User: The target is the DUF4174 domain-containing protein from Vibrio inusitatus.

Target sequence: MASMKNGKEINSLSDFKWNYRVILINQLHSDIDFQNVLNTMSSEISERHIAWFLLTEGDVISNLNVRLSNDIQLQMQNTTASSNVVLIGKDGGIKMKLDELDLPAIFREIDSMPMRQAEMNNQLL

Starting minibinder: NEELNEEELKYLYKFFKIMRKLAGEGFSEKEILKEIKEKVELVKDESAKSAFKKMLILMRKGELA

Predicted complex (target, then binder):
């Protein structure tokens, strides 16, 4: 996080469709170091093409080096208004809502999807 | 639950690559599905046809990806 990529600005969650699954995490009222948890599981996250976004008091932290417009930041806030953790599939649909981050449960949900199964089948085991 | 066999999963992955490419070029979902359907018809392979039908069902249910 020492530098931010100057480049494409992302204006909507729909910009991630077909490229990334998205985990939105509302950290505004939590003392838990979710970034450490997410970094510990970075290999599993990368394998599943997951972009994650931590909504904090001052900024949005991510594993992607992108600039986020005010529009997508508002969209993220609205999406996590009723649930602190939201999984969005590659089709842009909400797949899971949780009160707290549970990466094993999220991975199981992703791995049950036919597109994830197609991705794994394309890889040699 | 539309289960796909190994051959159907191979076609589904190919459809996904087309979706990602054309979505990145700004094509609508309708345009993308039309392109995939045309390619499936040219291949004349029942596994491709079956995978495409299953993909459409799963998309409508929100269960594909």
């Amino acid at each position: 996080m020492a530098s931010m990529k100057n480049g494409k600005e992302i204006n909507s969650l729909s910009d991630f469709k077909w490229n990334y699954r998205v985990i939105l995490i509302n950290q505004l009222h939590s003392d838990i170091d979710f970034q450490n948890v997410l970094n510990t599981m970075s290999s599993e996250i990368s394998e599943r093409h997951i972009a994650w976004f931590l909504l904090t008091e001052g900024d949005v932290i991510s594993n992607l080096n992108v600039r986020l417009s005010n529009d997508i930041q508002l969209q993220m806030q609205n999406t996590t208004a009723s649930s602190n953790v939201v999984l969005i599939g590659k089709d842009g649909g909400i797949k899971m809502k949780l009160d707290e981050l549970d990466l094993p449960a999220i991975f199981r949900e992703i791995d049950s999807m036919p597109m994830r199964q197609a991705e794994m089948n394309n890889q040699l085991l | 639950n539309e289960e796909l066999n190994e051959e159907e999963l191979k076609y589904l992955y190919k459809f996904f690559k087309i979706m990602r490419k054309l979505a990145g070029e700004g094509f609508s979902e309708k345009e993308i599905l039309k392109e995939i359907k045309e390619k499936v018809e040219l291949v004349k392979d029942e596994s491709a046809k079956s995978a495409f039908k299953k993909m459409l069902i799963l998309m409508r249910k929100g269960e594909l990806a």

All structures and binding outcomes here are computed rather than measured.

Binder Leu64, in the C-terminal loop, packs against target Trp18 and Met115 and shares a backbone hydrogen bond with Met115. Rate Leu64Gln: helps, hurts, or neutral?

Model: It hurts predicted binding badly. Gln64 keeps the hydrogen bond but trades its packing partners for target Pro114. The pose shifts, and binder Leu9 loses its contacts. A polar amide probably suits this hydrophobic patch poorly.

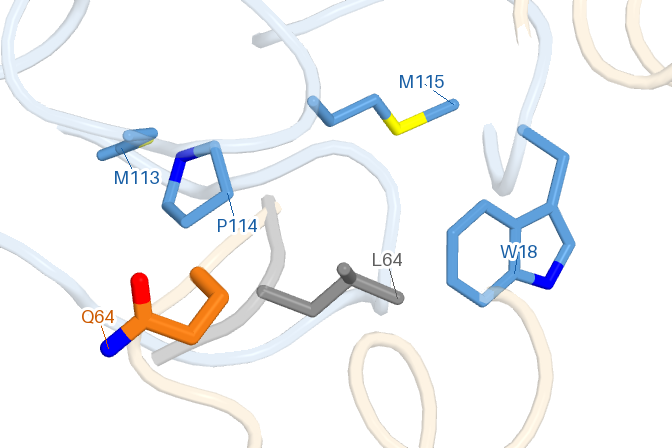
Leu64Gln near target Trp18, Pro114 and Met115, with the old side chain gray, the new one orange and target residues blue. These views use one predicted model apiece and draw its polar contacts as dashes; the description keeps to bonds found in a majority of the models.

User: Binder Arg20, in helix 1, touches target Trp18 and Asn19. Terminal Ala65 touches target Lys90 and Met115, bonding backbone to backbone with Lys90. Does Arg20Trp with Ala65Leu undermine what the incumbent does well?

Model: Yes, predicted binding weakens. Trp20 hydrogen-bonds to target Asn19 and Leu65 adds target Trp18 and Asp91, but binder Leu9 slips off target Gln117 and Asn121. The extra bulk may unseat helix 1, though neither mutation can be singled out.

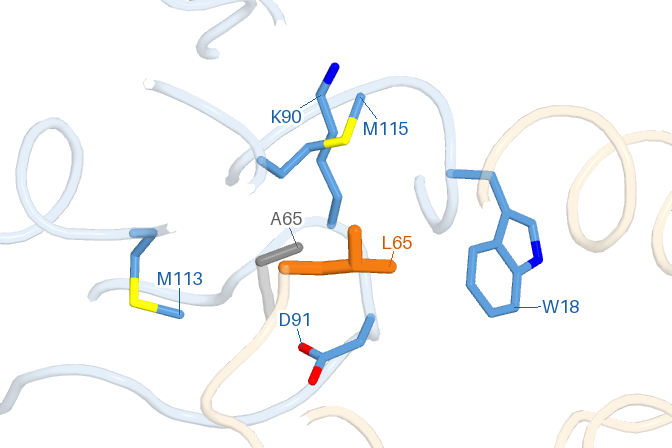
Ala65Leu with target Trp18, Lys90, Asp91 and Met115.

User: Binder Leu58, in helix 3, rests on target Pro114. I'm tempted to drop Leu58His from the panel. Would that mean missing a better binder?

Model: Yes, it is predicted to bind better and becomes the incumbent. His58 stays on Pro114, perhaps favored because a flat ring fits well against proline. Binder Leu64 moves from target Trp18 toward Pro114, and binder Glu6 gains a backbone-mediated hydrogen bond with target Asn121.

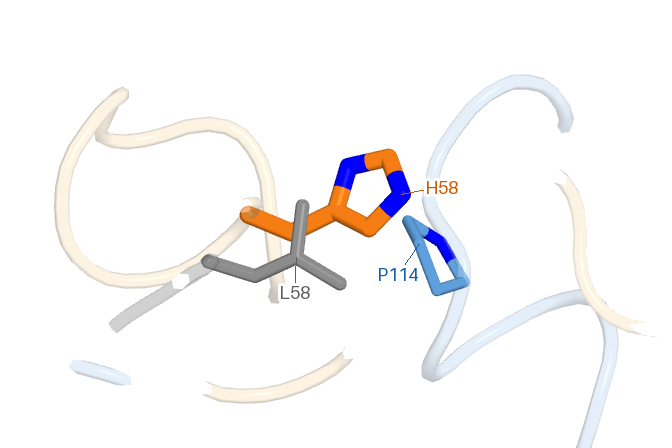
Leu58His beside target Pro114.

User: In helix 1, binder Glu6 has that bond, and Leu9 lies against target Gln117, Ala118 and Asn121. Assess whether Glu6Gln with Leu9Tyr damages binding.

Model: It does; predicted binding suffers greatly. Gln6 has no lasting contact, while Tyr9 hydrogen-bonds to target Gln117 and takes up Pro114, which binder His58 loses. Tyrosine may be too large here, but the mutations' effects are not separated.

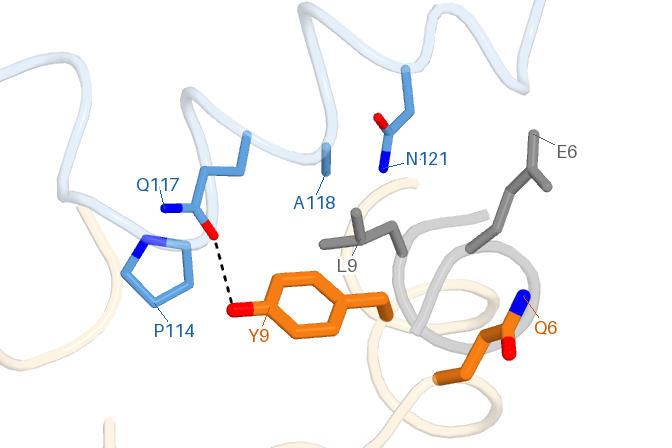
Leu9Tyr and Glu6Gln with target Pro114, Gln117, Ala118 and Asn121.

User: Binder His58 sits on target Pro114. How does His58Ile rate?

Model: It hurts, with a large predicted loss. Ile58 still touches Pro114, but binder Leu64 no longer does, and the bond from binder Glu6 to target Asn121 goes. Since leucine also trails histidine, shape seems to matter more than hydrophobicity.

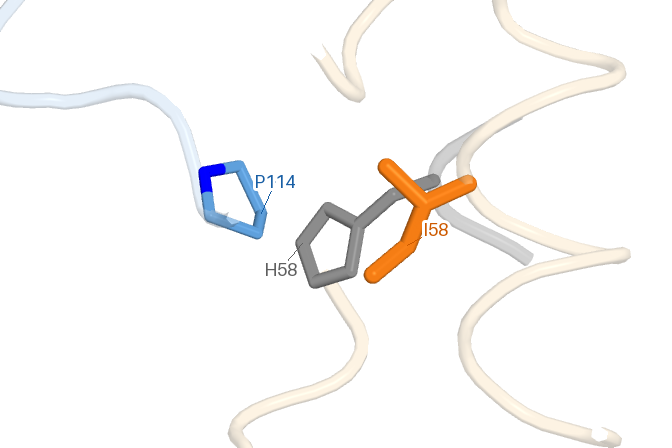
His58Ile beside target Pro114.

User: Binder Leu64 now packs against target Pro114 and still bonds to the Met115 backbone. Does Leu64Thr undermine the incumbent?

Model: Yes, the mutant is predicted to bind less well. The backbone bond survives but the packing disappears, probably because threonine offers too little nonpolar surface.

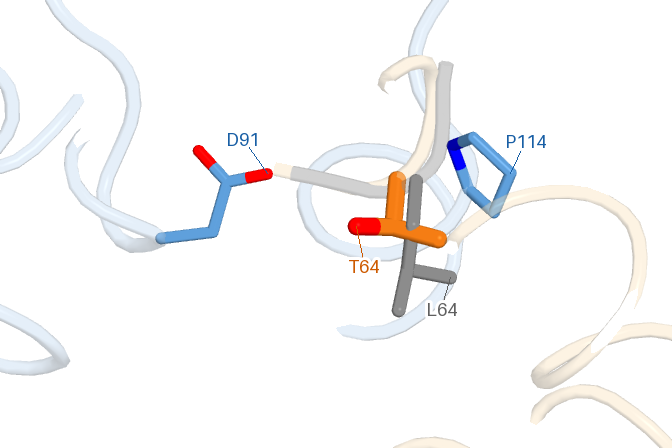
Leu64Thr near target Asp91 and Pro114.

User: Binder Met19, in helix 1, touches target Trp18. Would I miss a better binder by skipping Met19Ala?

Model: No, predicted binding is about the same, so the incumbent stays. Even alanine reaches Trp18, suggesting that methionine's length adds little.

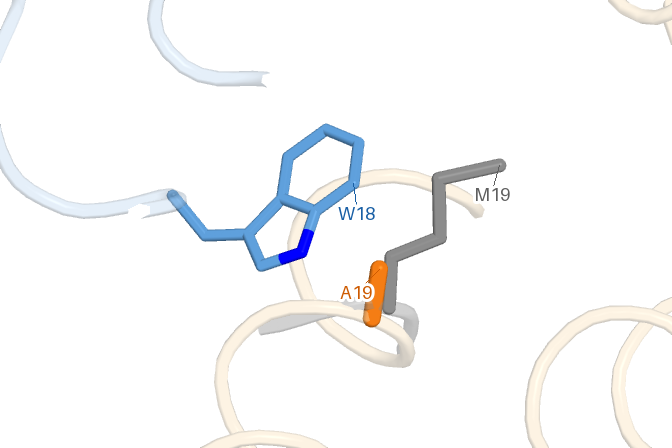
Met19Ala beside target Trp18.

User: With binder Glu6 bonded to target Asn121 and Met19 against target Trp18, assess whether Glu6Lys plus Met19Ile damages binding.

Model: It doesn't; predicted binding improves, and this mutant becomes the incumbent. Lys6 and Ile19 keep the same partners, so the contacts explain nothing, and neither mutation can take sole credit.

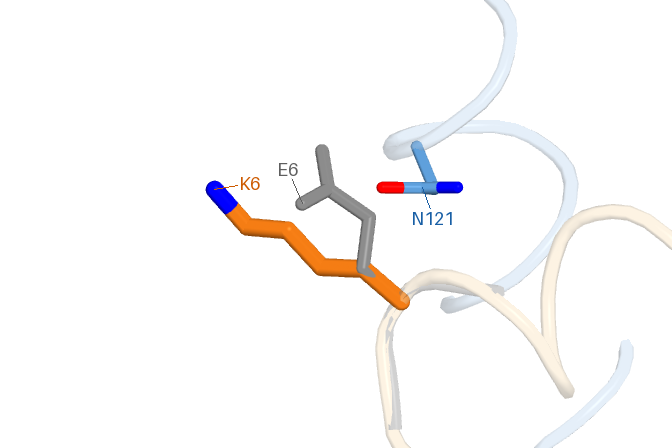
Glu6Lys beside target Asn121.

User: Binder Ala65 bonds to the backbone of target Lys90 and nestles against Asp91 and Met115. Does Ala65Arg help, hurt, or make no difference?

Model: It hurts predicted binding severely. Arg65 forms a salt bridge with target Asp91, but gives up the Lys90 bond and Met115 contact and approaches the positive charge of target Lys95. Binder Leu4 also leaves target Pro114. The salt bridge apparently cannot make up for a displaced terminus.

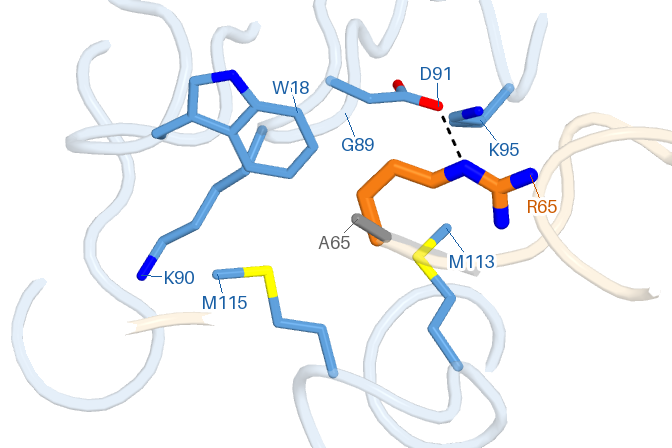
Ala65Arg among target Lys90, Asp91, Lys95 and Met115.

User: Binder Ser47, in helix 3, makes no consistent contact with the target. Does Ser47Asn undermine the incumbent?

Model: No, it keeps pace in the predictions, and Ser47 stays. Asn47 is also clear of the target, which likely explains the indifference.

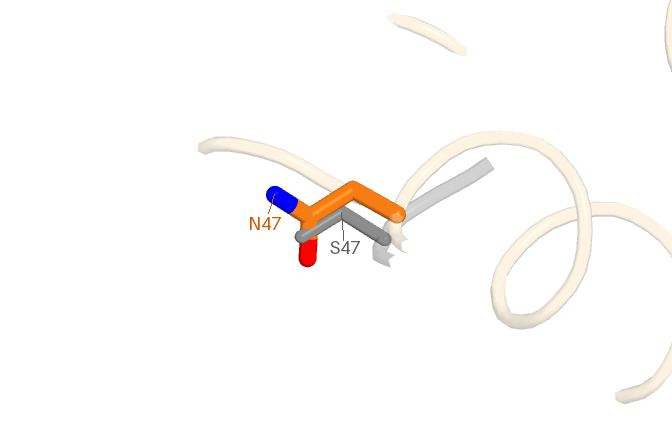
Ser47Asn, with no target residue close enough to draw.

User: Binder Arg20 touches target Trp18 and Asn19, and Ala65 touches target Lys90, Asp91 and Met115. I'm tempted to drop Arg20Leu with Ala65Glu. Would I miss an improvement?

Model: No, drop it; predicted binding declines steeply. Leu20 retains only Trp18. Glu65 keeps the Lys90 bond and adds a salt bridge to target Arg21 and bonds to the backbones of target Asp91 and Arg116, while binder Leu4 loses target Pro114. Burying a charge may cost more than those bonds return, though Leu20 could also be responsible.

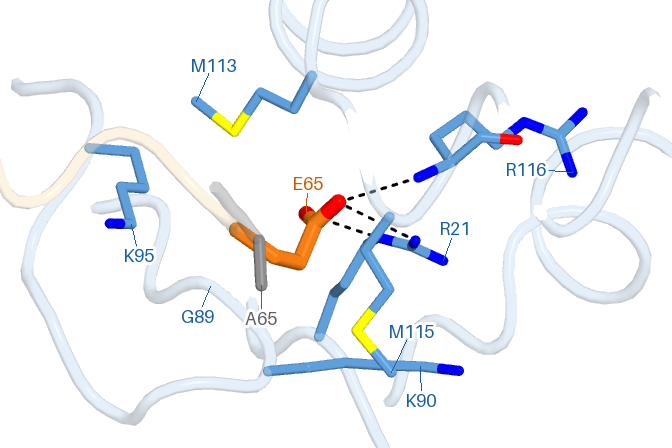
Ala65Glu among target Arg21, Lys90, Met115 and Arg116.

User: Binder Glu63 only grazes target Lys95, Met113 and Pro114, while neighboring Leu64 holds Pro114 and the Met115 backbone. Assess whether Glu63Ala with Leu64Ile damages binding.

Model: It doesn't; predicted binding is stable, and the incumbent stands. Ala63 remains peripheral. Ile64 preserves both of leucine's interactions and adds target Asp91, so another branched hydrophobic residue seems acceptable, at least in this pairing.

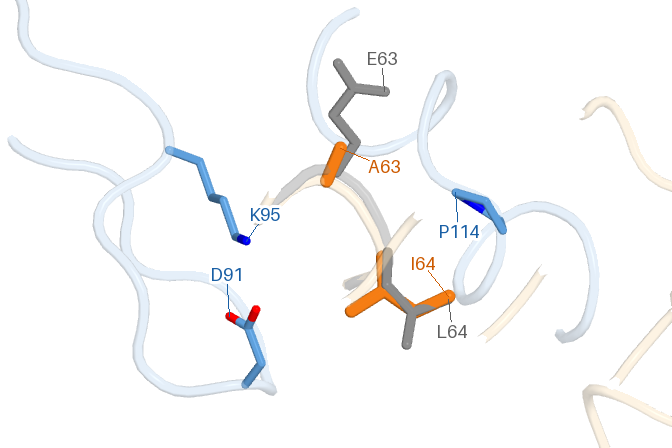
Leu64Ile and Glu63Ala near target Asp91, Lys95 and Pro114.

User: Binder Leu4, in the N-terminal loop, touches target Pro114, and Phe16, in helix 1, touches target Met115. Rate Leu4Glu with Phe16His.

Model: The pair hurts predicted binding. Glu4 loses steady contact. His16 keeps Met115, adds target Trp18 and hydrogen-bonds to target Lys90, but binder Leu64 leaves Pro114 and binder Tyr13 loses a hydrogen bond to target Asn122. Both mutations add polarity at nonpolar contacts, so either could be the cause.

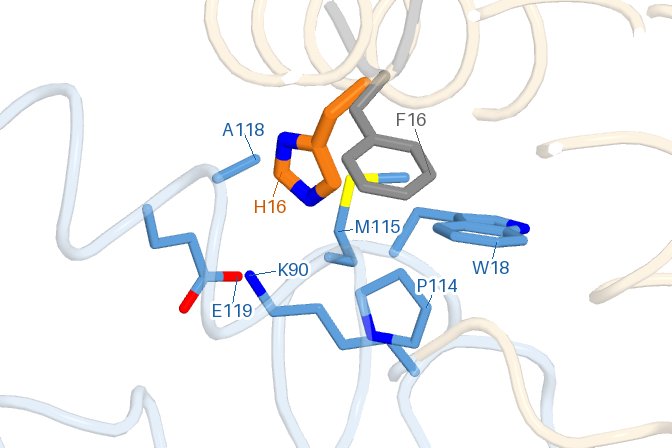
Phe16His with target Trp18, Lys90 and Met115.

User: Binder Arg20 lies along target Trp18 and Asn19, and Leu64 meets target Pro114 and the Met115 backbone. Does Arg20His with Leu64Met undermine the incumbent?

Model: Yes, weaker binding is expected. His20 keeps Trp18 and hydrogen-bonds to Asn19, while Met64 retains only its backbone bond. The lost Pro114 packing echoes Leu64Thr and is a plausible cause, though His20 may contribute.

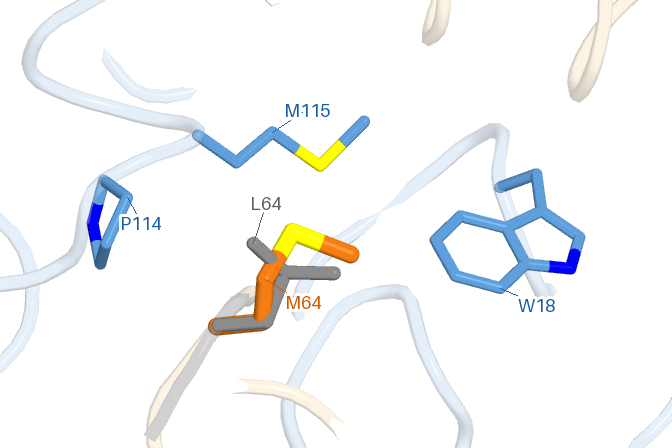
Leu64Met near target Trp18, Pro114 and Met115.

User: Arg20Gln alone changes that binder contact with target Trp18 and Asn19. Would dropping it mean missing a better binder?

Model: No, it is predicted to bind about as well, and Arg20 stays. Gln20 loses Asn19 but packs against Trp18 and hydrogen-bonds to its backbone. A positive charge therefore looks dispensable.

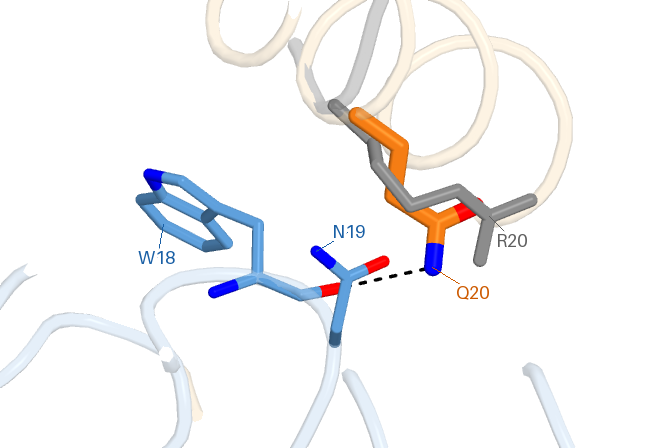
Arg20Gln beside target Trp18 and Asn19.

User: Binder Leu9 spans target Gln117, Ala118 and Asn121. Assess whether Leu9Asn damages binding.

Model: It does; predicted binding falls sharply. Asn9 keeps only Ala118, adding a backbone-mediated bond with target Asn122. Binder Leu4 loses its packing, and binder Lys6 and Tyr13 lose their hydrogen bonds. Leucine's nonpolar shape probably seats this whole stretch against the target helix.

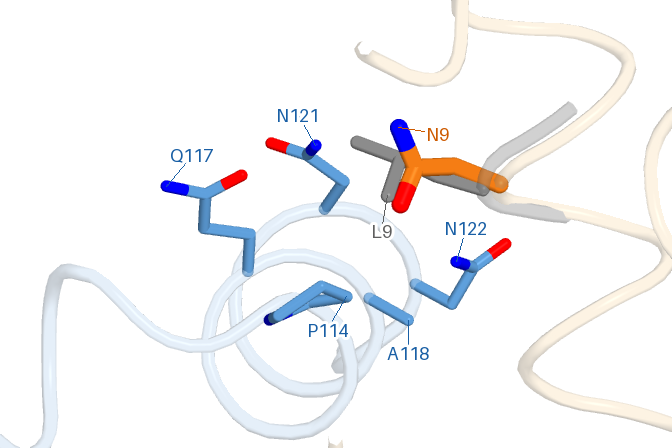
Leu9Asn with target Gln117, Ala118, Asn121 and Asn122.

User: One helical turn beyond Leu9 and its three partners, binder Tyr13 covers target Ala118, Glu119 and Asn122, hydrogen-bonding to the last. Rate Leu9Tyr with Tyr13Gln.

Model: It hurts predicted binding heavily. Tyr9 again reaches target Pro114 and bonds to Gln117, but loses Asn121. Gln13 bonds to the Ala118 backbone, giving up Glu119 and the Asn122 hydrogen bond. Binder Leu4, Lys6 and Leu12 also lose contacts. Both Tyr9 mutants fare badly, hinting at crowding, although each carries a second mutation.

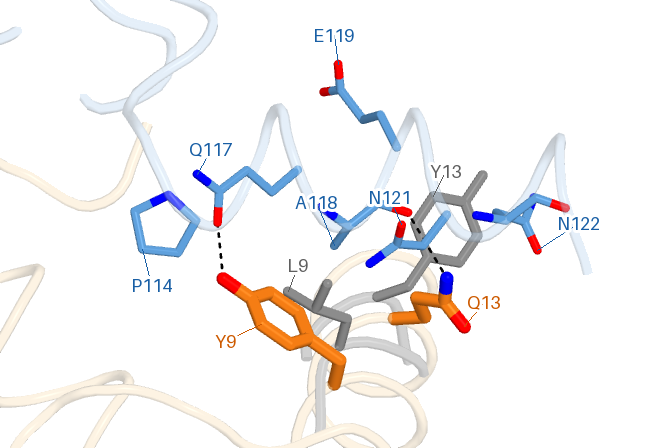
Leu9Tyr and Tyr13Gln with target Pro114, Gln117, Ala118 and Asn122.

User: Binder Ala65 has its backbone bond to target Lys90 and touches Asp91 and Met115. Does Ala65Pro undermine the incumbent?

Model: Yes, predicted binding is poorer. Pro65 shifts toward target Arg21, Gly89 and Lys95, and binder Leu4 and Leu64 both leave target Pro114. Proline has no backbone NH to donate, which probably explains why the Lys90 bond vanishes.

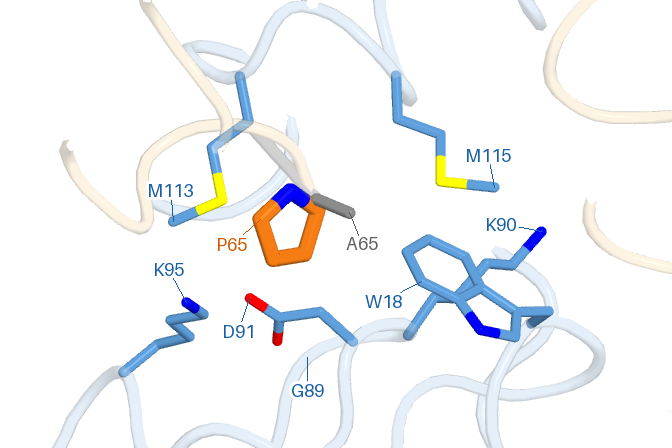
Ala65Pro among target Gly89, Lys90, Asp91 and Lys95.

User: Binder Arg20 still rests on target Trp18 and Asn19. If I leave out Arg20Asp, do I miss a better binder?

Model: No, predicted binding declines. Asp20 hardly reaches either residue. Given that glutamine is tolerated, aspartate is probably too short, and its negative charge may also be unwelcome.

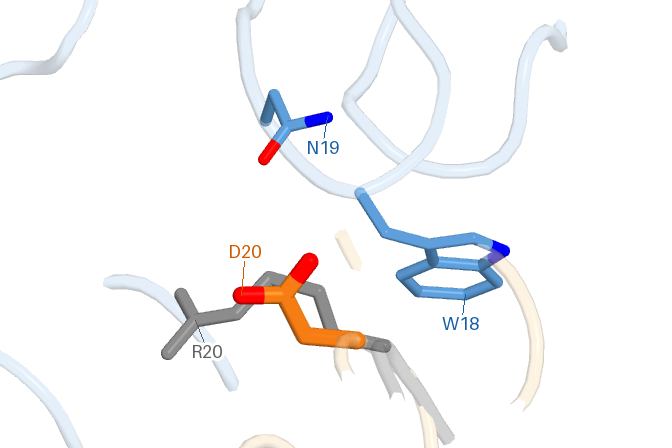
Arg20Asp near target Trp18 and Asn19.

User: Which design comes out best overall?

Model: The one carrying Glu6Lys, Met19Ile and Leu58His. It is predicted to bind far better than the starting design, with a confidently modelled interface.

Final sequence: NEELNKEELKYLYKFFKIIRKLAGEGFSEKEILKEIKEKVELVKDESAKSAFKKMLIHMRKGELA

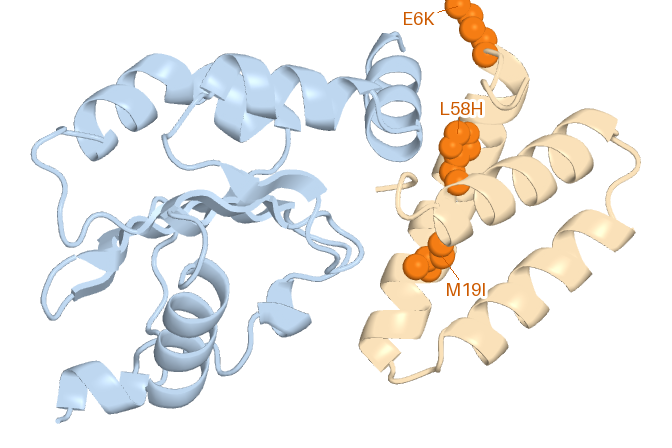
The whole final complex, with the target pale blue, the binder pale orange and side chains that differ from the start as orange spheres.

User: What does this target want from a binder?

Model: The predictions favor close packing along the target helix from Pro114 to Asn122. Binder Leu9 appears central, and histidine does better than leucine or isoleucine at binder position 58, against Pro114. Binder Leu4, Leu12, Tyr13 and Phe16 complete that surface, though none is tested alone.

They also favor a binder tail held by backbone-mediated hydrogen bonds, from Gly62 to target Lys95, Leu64 to target Met115 and Ala65 to target Lys90. Position 64 suits leucine or possibly isoleucine, and alanine is the best residue tried at 65.

Near target Trp18 there is more freedom: binder position 19 tolerates alanine, and position 20 takes arginine or glutamine. Binder Lys6 and Ile19 are favored as a pair.

The predictions argue against polar residues at binder positions 9 and 64, aspartate at 20, and proline or long charged side chains at 65. Extra hydrogen bonds and salt bridges do not rescue the mutants that disturb existing packing.